User: How does this nanobody sit on its target, acylphosphatase?

Target: MCRAHVTVRGRVQGVAFRYFTKEKANSLGVKGWVRNLPDGRVECELEGRVDAVKSLIDFLREGPRLAKVTGLDVEWLEYSGRYNDFRIVF

Starting nanobody: EVQLVESGGGLVQPGGSLRLSCAASGGTFSDSVMGWFRQAPGKEREFVAAISAADGTTAYADSVKGRFTISADNSKNTAYLQMNSLKPEDTAVYYCAKFDEYDNVDWGQGTLVTVSS

Computed backbone of the complex, before any changes:
């Protein structure tokens, strides 16, 4: 079990990015949240099995088909156990 | 409130063509992303195609690229999916989706496409 804080740069807002992130997280059993930042980035926190979190990060690096991801930053954190679902937050 | 009505499904032979329509009412169409998804019996819903109504950027699943074309008519609040060279593997219920500026999604009720001899 692990936790990651991720920020995504590129054409990542207005392309249903948060929806596809939530769908992929649910399919992998990853918990946490995703949101749009005012500066145009997408920010998320991902918590779950290490292989599932890494898979979701790989998905985010490629991005949904309408998106163009130009950069992605990952900060690995201690597992918290506080999330019971994956949500789009605002 | 957003409502999506799909039409154009039916029975078609392999190699044939169908055009699906998704008429949207409510909400703002020109700021939305319109998408098509499909679900075959016993399988998960999968992405087929999407278009940004704002700038016309499109995306396709690899399995349909070159065979399907998504388009949008902002004056009619309608998204279309032209499906050519249909295969039995394309048999599914096709769902229209509308994503707003907050990435909330609305779904249509679906239209059945059956590709069979």
């Amino acid at each position: 079990m692990c936790r990651a804080h991720v920020t995504v740069r590129g054409r990542v807002q207005g392309v249903a990015f948060r929806y596809f992130t939530k769908e992929k997280a649910n399919s992998l059993g990853v918990k946490g949240w995703v949101r749009n930042l005012p500066d145009g980035r997408v920010e998320c926190e991902l918590e779950g099995r290490v292989d599932a979190v890494k898979s979701l990060i790989d998905f985010l690096r490629e991005g949904p088909r309408l998106a163009k991801v130009t950069g992605l930053d990952v900060e690995w954190l201690e597992y918290s156990g506080r999330y019971n679902d994956f949500r789009i937050v605002f | 409130e957003v409502q999506l009505v799909e039409s154009g499904g039916g029975l078609v032979q392999p190699g044939g063509s169908l055009r699906l329509s998704c008429a949207a009412s409510g909400g703002t169409f020109s700021d939305s992303v319109m998408g098509w998804f499909r679900q075959a019996p016993g399988k998960e819903r999968e992405f087929v195609a999407a278009i940004s109504a704002a700038d016309g950027t499109t995306a396709y699943a690899d399995s349909v690229k070159g065979r399907f074309t998504i388009s949008a008519d902002n004056s009619k609040n309608t998204a279309y999916l032209q499906m050519n060279s249909l295969k039995p593997e394309d048999t599914a219920v096709y769902y229209c989706a509308k994503f707003d500026e907050y990435d909330n999604v609305d779904w249509g009720q679906g239209t059945l496409v059956t590709v069979s001899s």

Advisor: All structures and binding effects here are computed, not measured. Numbering runs sequentially along each chain.

In the binder's CDR3, Asp103 forms a salt bridge with target Arg18 and hydrogen-bonds to the target backbone at Phe17 and Arg18. Binder Phe99 and Val105 rest against target Tyr19, while framework Phe37 and Phe47 cover target Phe20. CDR1 and CDR2 surround target Leu66, and binder Asp55 and Asp62 pair with target Arg11 and Arg65, respectively.

User: What do the binder mutations Phe99→Val and Asp103→Glu do?

Advisor: The variant underperforms the start in silico, with no reliable pose. Valine removes the ring that meets target Ala16 and Tyr19, and glutamate may carry its charge too far for the backbone hydrogen bonds. Either could be responsible.

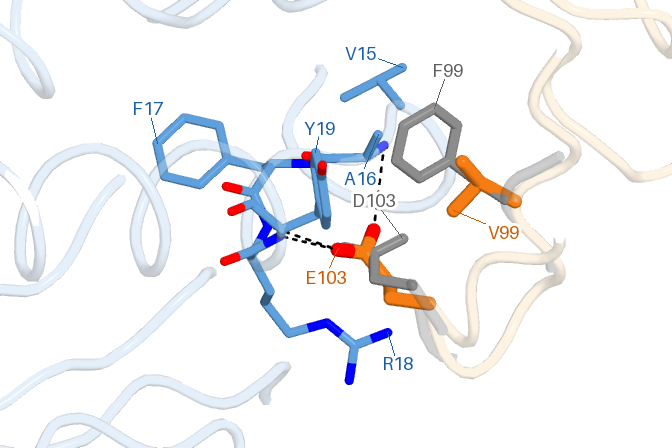
Phe99→Val and Asp103→Glu near target Ala16, Arg18 and Tyr19, with old side chains gray, new ones orange and target residues blue. Here and below, any dashes link polar atoms that lie close in one sampled model; the text counts only contacts that most of the models share.

User: And Thr57→Ile with Tyr102→Asp?

Advisor: The modelled interaction is about unchanged, so the start remains the incumbent. Ile57 keeps contact with target Arg11 but loses Leu66. Asp102 still meets target Phe90 and keeps the hydrogen bond to Arg18, which uses the binder's backbone and needs no ring.

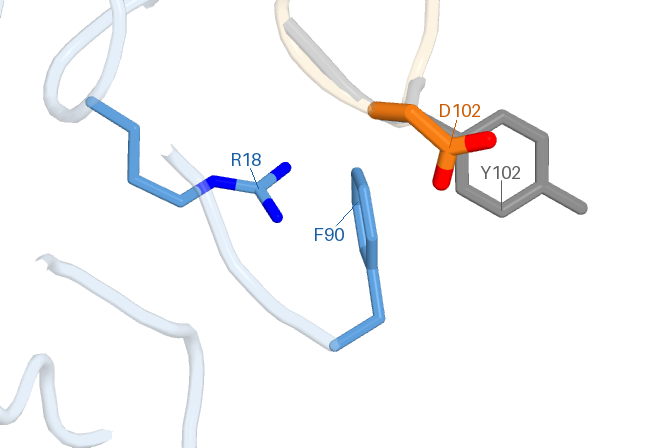
Tyr102→Asp beside target Arg18 and Phe90.

User: What about Asp103→Met with Val105→Thr?

Advisor: The modelled interaction gets weaker, and the pose is uncertain. Methionine cannot form a salt bridge with target Arg18, while threonine adds polarity where valine meets target Tyr19. Both are plausible costs.

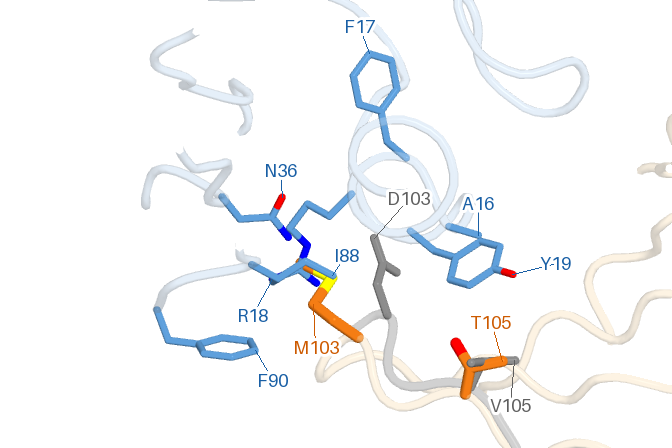
Asp103→Met and Val105→Thr, overlaid on the earlier pose, near target Arg18 and Tyr19.

User: Val33→Asp with Asp103→Gln?

Advisor: This pair underperforms by a wide margin in silico. No dependable pose emerges, but the likely problems are a charge where Val33 touches target Leu66, and the lost charge opposite target Arg18.

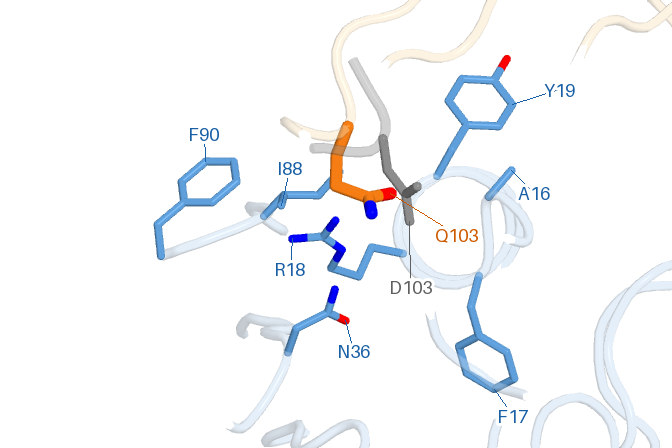
Asp103→Gln, overlaid on the earlier pose, near target Phe17 and Arg18.

User: How do Thr57→Asp and Val105→Tyr fare?

Advisor: They underperform in silico and leave the placement unresolved. Aspartate might complement target Arg11 but suit Leu66 poorly, and tyrosine might crowd target Tyr19.

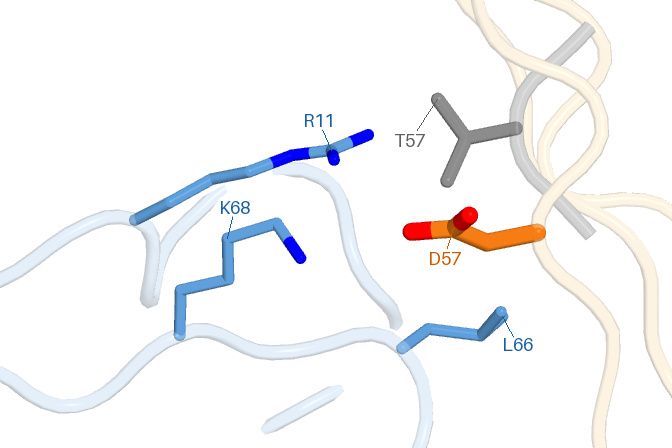
Thr57→Asp near target Arg11 and Leu66.

User: What about Ser52→Val?

Advisor: The modelled interaction gets much stronger, making this variant the incumbent. In CDR2, serine only grazes target Arg11, whereas valine settles against target Leu66, suggesting a better hydrophobic fit. Binder Thr57 also gains a hydrogen bond to Arg11. In exchange, binder Val33 and Thr57 leave Leu66, and Tyr102 loses its backbone bond to target Arg18.

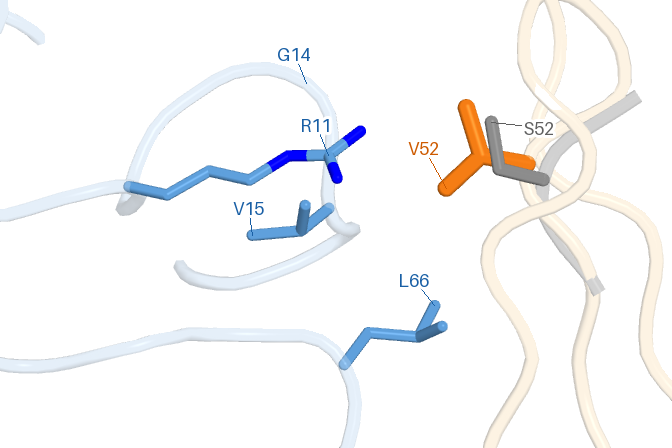
Ser52→Val near target Arg11, Val15 and Leu66.

User: Ala59→Ser with Phe99→Leu?

Advisor: The variant heavily underperforms the new incumbent in silico, without a trustworthy pose. Serine adds a hydroxyl where alanine fits against target Arg65 and Leu66, and leucine removes the aromatic face beside target Tyr19. Either may spoil the packing.

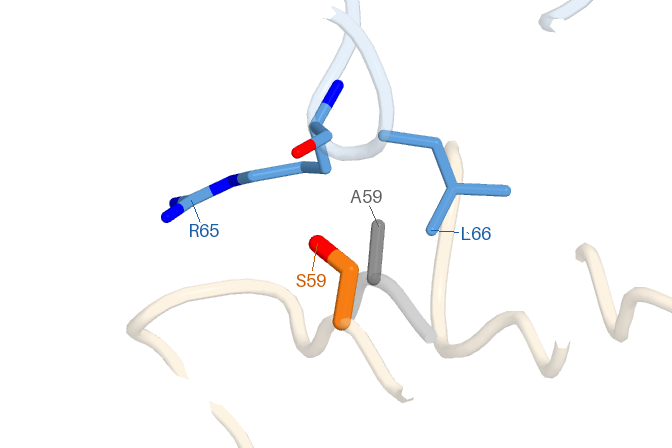
Ala59→Ser beside target Arg65 and Leu66.

User: And Thr57→Arg with Val105→Pro?

Advisor: They roughly tie the incumbent in silico and are not kept. Arg57 still touches target Arg11, but trades a hydrogen bond for like-charge proximity. Pro105 keeps contact with target Tyr19, which binder Phe37 now reaches too. A loss and a gain may cancel.

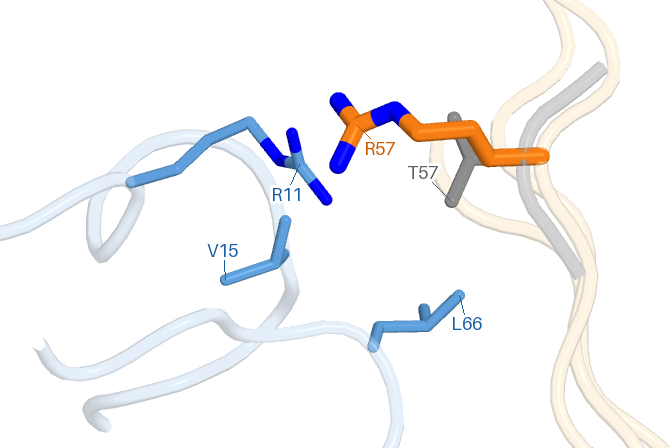
Thr57→Arg near target Arg11 and Leu66.

User: What if Thr57→Arg comes with Tyr102→Asp?

Advisor: Then the modelled interaction gets weaker. Arg57 again loses the hydrogen bond and brings positive charge near target Arg11, while Asp102 stays against target Phe90. Repulsion is a plausible cause, though neither mutation is isolated.

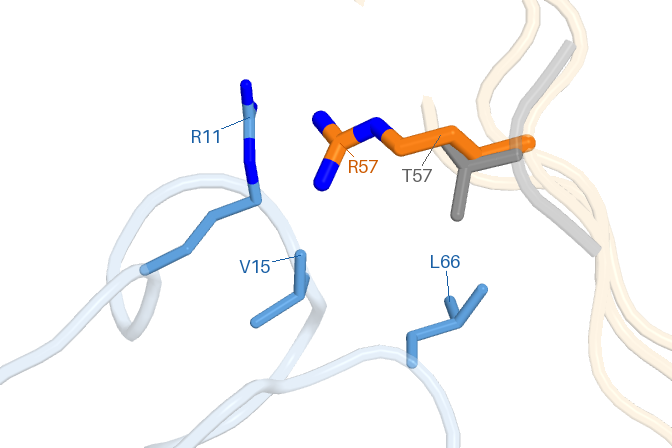
Thr57→Arg with target Arg11, Val15 and Leu66.

User: Asp103→Ser alone?

Advisor: It underperforms in silico. Serine merely brushes target Arg18, Tyr19 and Ile88, giving up aspartate's salt bridge, backbone hydrogen bonds and packing. A carboxylate probably suits this spot because a target helix begins here, exposing backbone NH groups beside a positive side chain.

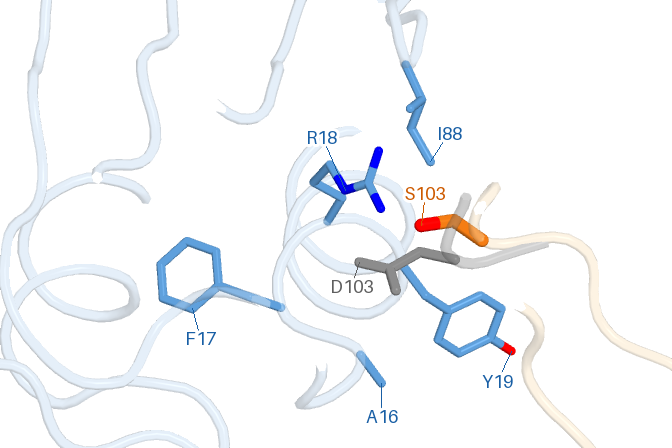
Asp103→Ser near target Phe17, Arg18 and Tyr19.

User: What does Val52→Lys do?

Advisor: It weakens the modelled interaction. Lysine leaves target Leu66 and only skims Gln13 and Gly14, while binder Val33 shifts from target Val15 to Leu66. Binder Asp55 and Thr57 lose their polar bonds to target Arg11, perhaps because the added positive charge disturbs it.

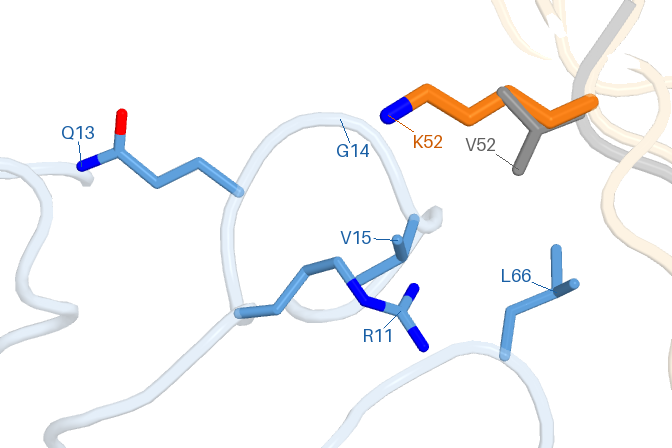
Val52→Lys near target Arg11, Gln13, Gly14 and Leu66.

User: Ala53→Val with Val105→Pro?

Advisor: This variant outperforms the incumbent in silico, and both mutations carry forward. Position 53 has no consistent target contact before or after. Proline keeps valine's contact with target Tyr19, and binder Phe37 again joins in. Its compact ring may help seat that tyrosine, but an indirect contribution from Val53 remains possible.

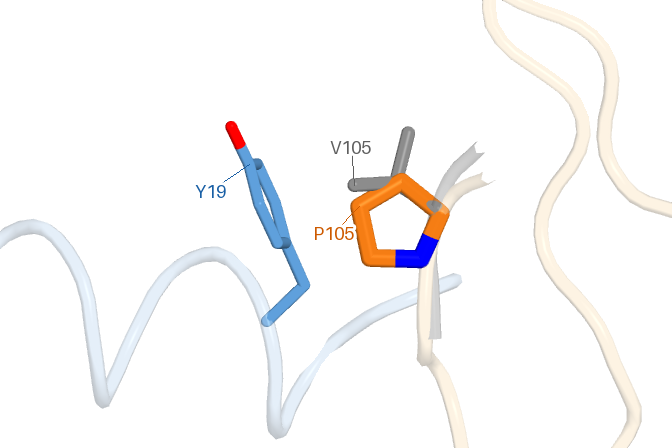
Val105→Pro beside target Tyr19.

User: How about Asp55→Thr with Ala59→Glu?

Advisor: The modelled interaction gets far weaker. Thr55 loses the salt bridge to target Arg11, and binder Thr57 also lets go of that arginine. Glu59 still lies against target Arg65 and Leu66, but the bridge from binder Asp62 to Arg65 disappears. Disrupting both charge pairs probably explains the drop.

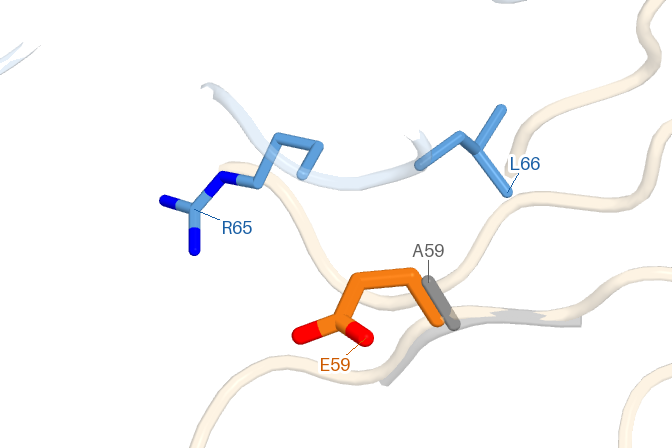
Ala59→Glu beside target Arg65 and Leu66.

User: Asp31→Thr with Asn104→Leu?

Advisor: The modelled interaction gets stronger, and this becomes the incumbent. Position 31 has no stable target contact either way. Asn104 grazes target Ile88, Leu104 grazes both Ile88 and Phe90, and binder Asp103 stops touching target Tyr19. These contacts do not explain the gain.

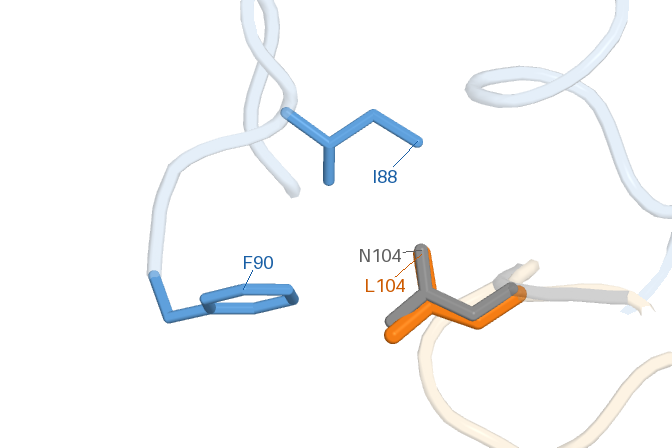
Asn104→Leu near target Ile88 and Phe90.

User: And Thr58→Ala?

Advisor: It performs about equally in silico, so the incumbent stands. Both side chains hardly reach target Leu66, suggesting this position contributes little.

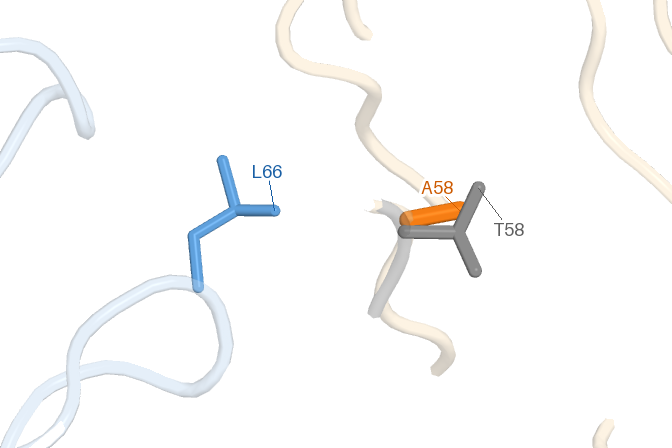
Thr58→Ala near target Leu66.

User: Val52→Tyr with Tyr102→Ala?

Advisor: The pair underperforms in silico. Tyr52 makes only glancing contact with target Arg11, Gly14 and Leu66, and binder Thr57 loses its packing against Arg11. Ala102 still meets target Phe90. Binder Val33 regains Leu66 and Asp103 adds a hydrogen bond to the backbone of target Ala16, apparently without compensating. Tyrosine may be too bulky at 52, though the ring lost at 102 could also matter.

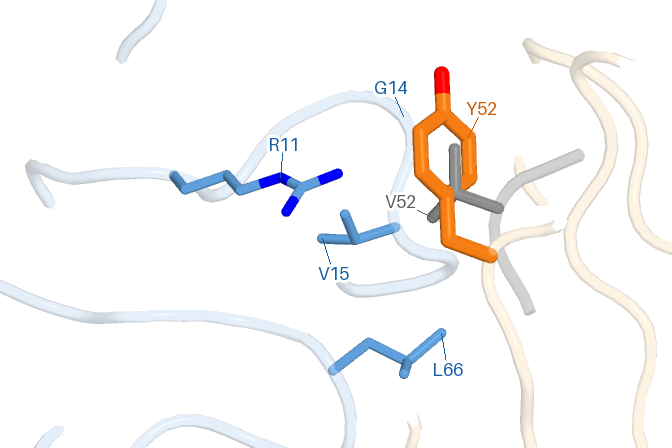
Val52→Tyr near target Arg11, Gly14 and Leu66.

User: What about Pro105→Leu?

Advisor: The modelled interaction becomes much weaker. Leucine still touches target Tyr19, but binder Phe37 loses that tyrosine and binder Phe47 loses target Phe20. Binder Phe99 and Asp103 pick up Phe20 and Tyr19, respectively. The larger side chain seems to push the target helix off the framework.

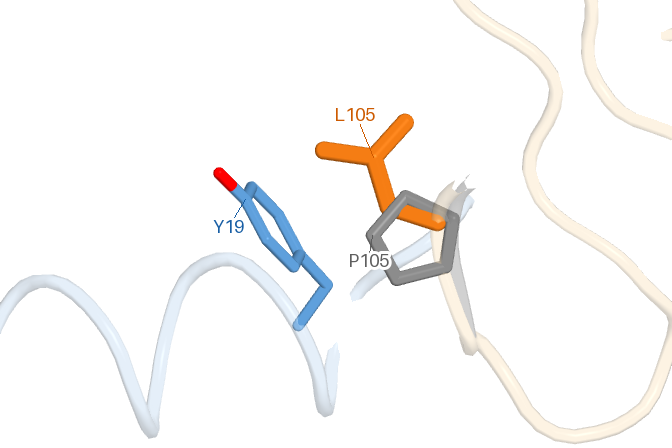
Pro105→Leu beside target Tyr19.

User: Which design ranks highest overall?

Advisor: The one carrying Asp31→Thr, Ser52→Val, Ala53→Val, Asn104→Leu and Val105→Pro. It far outperforms the start in silico, with a confidently predicted interface.

Its sequence: EVQLVESGGGLVQPGGSLRLSCAASGGTFSTSVMGWFRQAPGKEREFVAAIVVADGTTAYADSVKGRFTISADNSKNTAYLQMNSLKPEDTAVYYCAKFDEYDLPDWGQGTLVTVSS

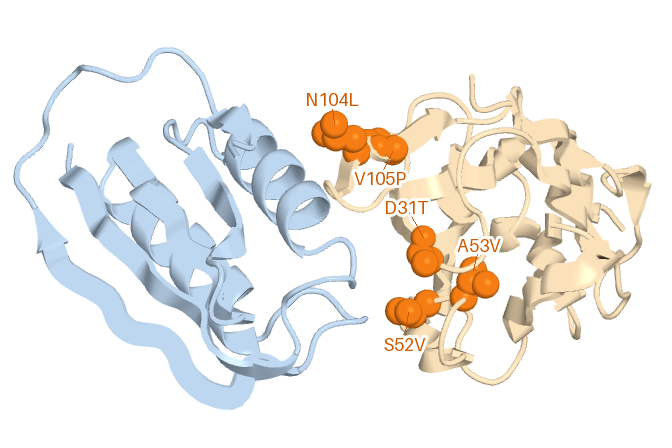
The final complex, with the target pale blue, the binder pale orange and mutated side chains as orange spheres.

User: So what does this target want from a binder?

Advisor: The predictions favor compact hydrophobic side chains around target Leu66, most clearly valine at binder position 52, alongside Ala50 and Ala59. Over target Tyr19 and Phe20, they favor keeping binder Phe37, Phe47 and Phe99, with proline at 105. The preferred polar anchors are binder Asp103 at target Arg18 and its helix backbone, Asp55 and Thr57 at target Arg11, and Asp62 at target Arg65.

Single mutations argue against serine or lysine at 52, serine at 103 and leucine at 105. With less certainty, paired mutations suggest avoiding bulk at 52, positive charge at 57, polar replacements at 33 and 59, and loss of the acid at 55 or the ring at 99.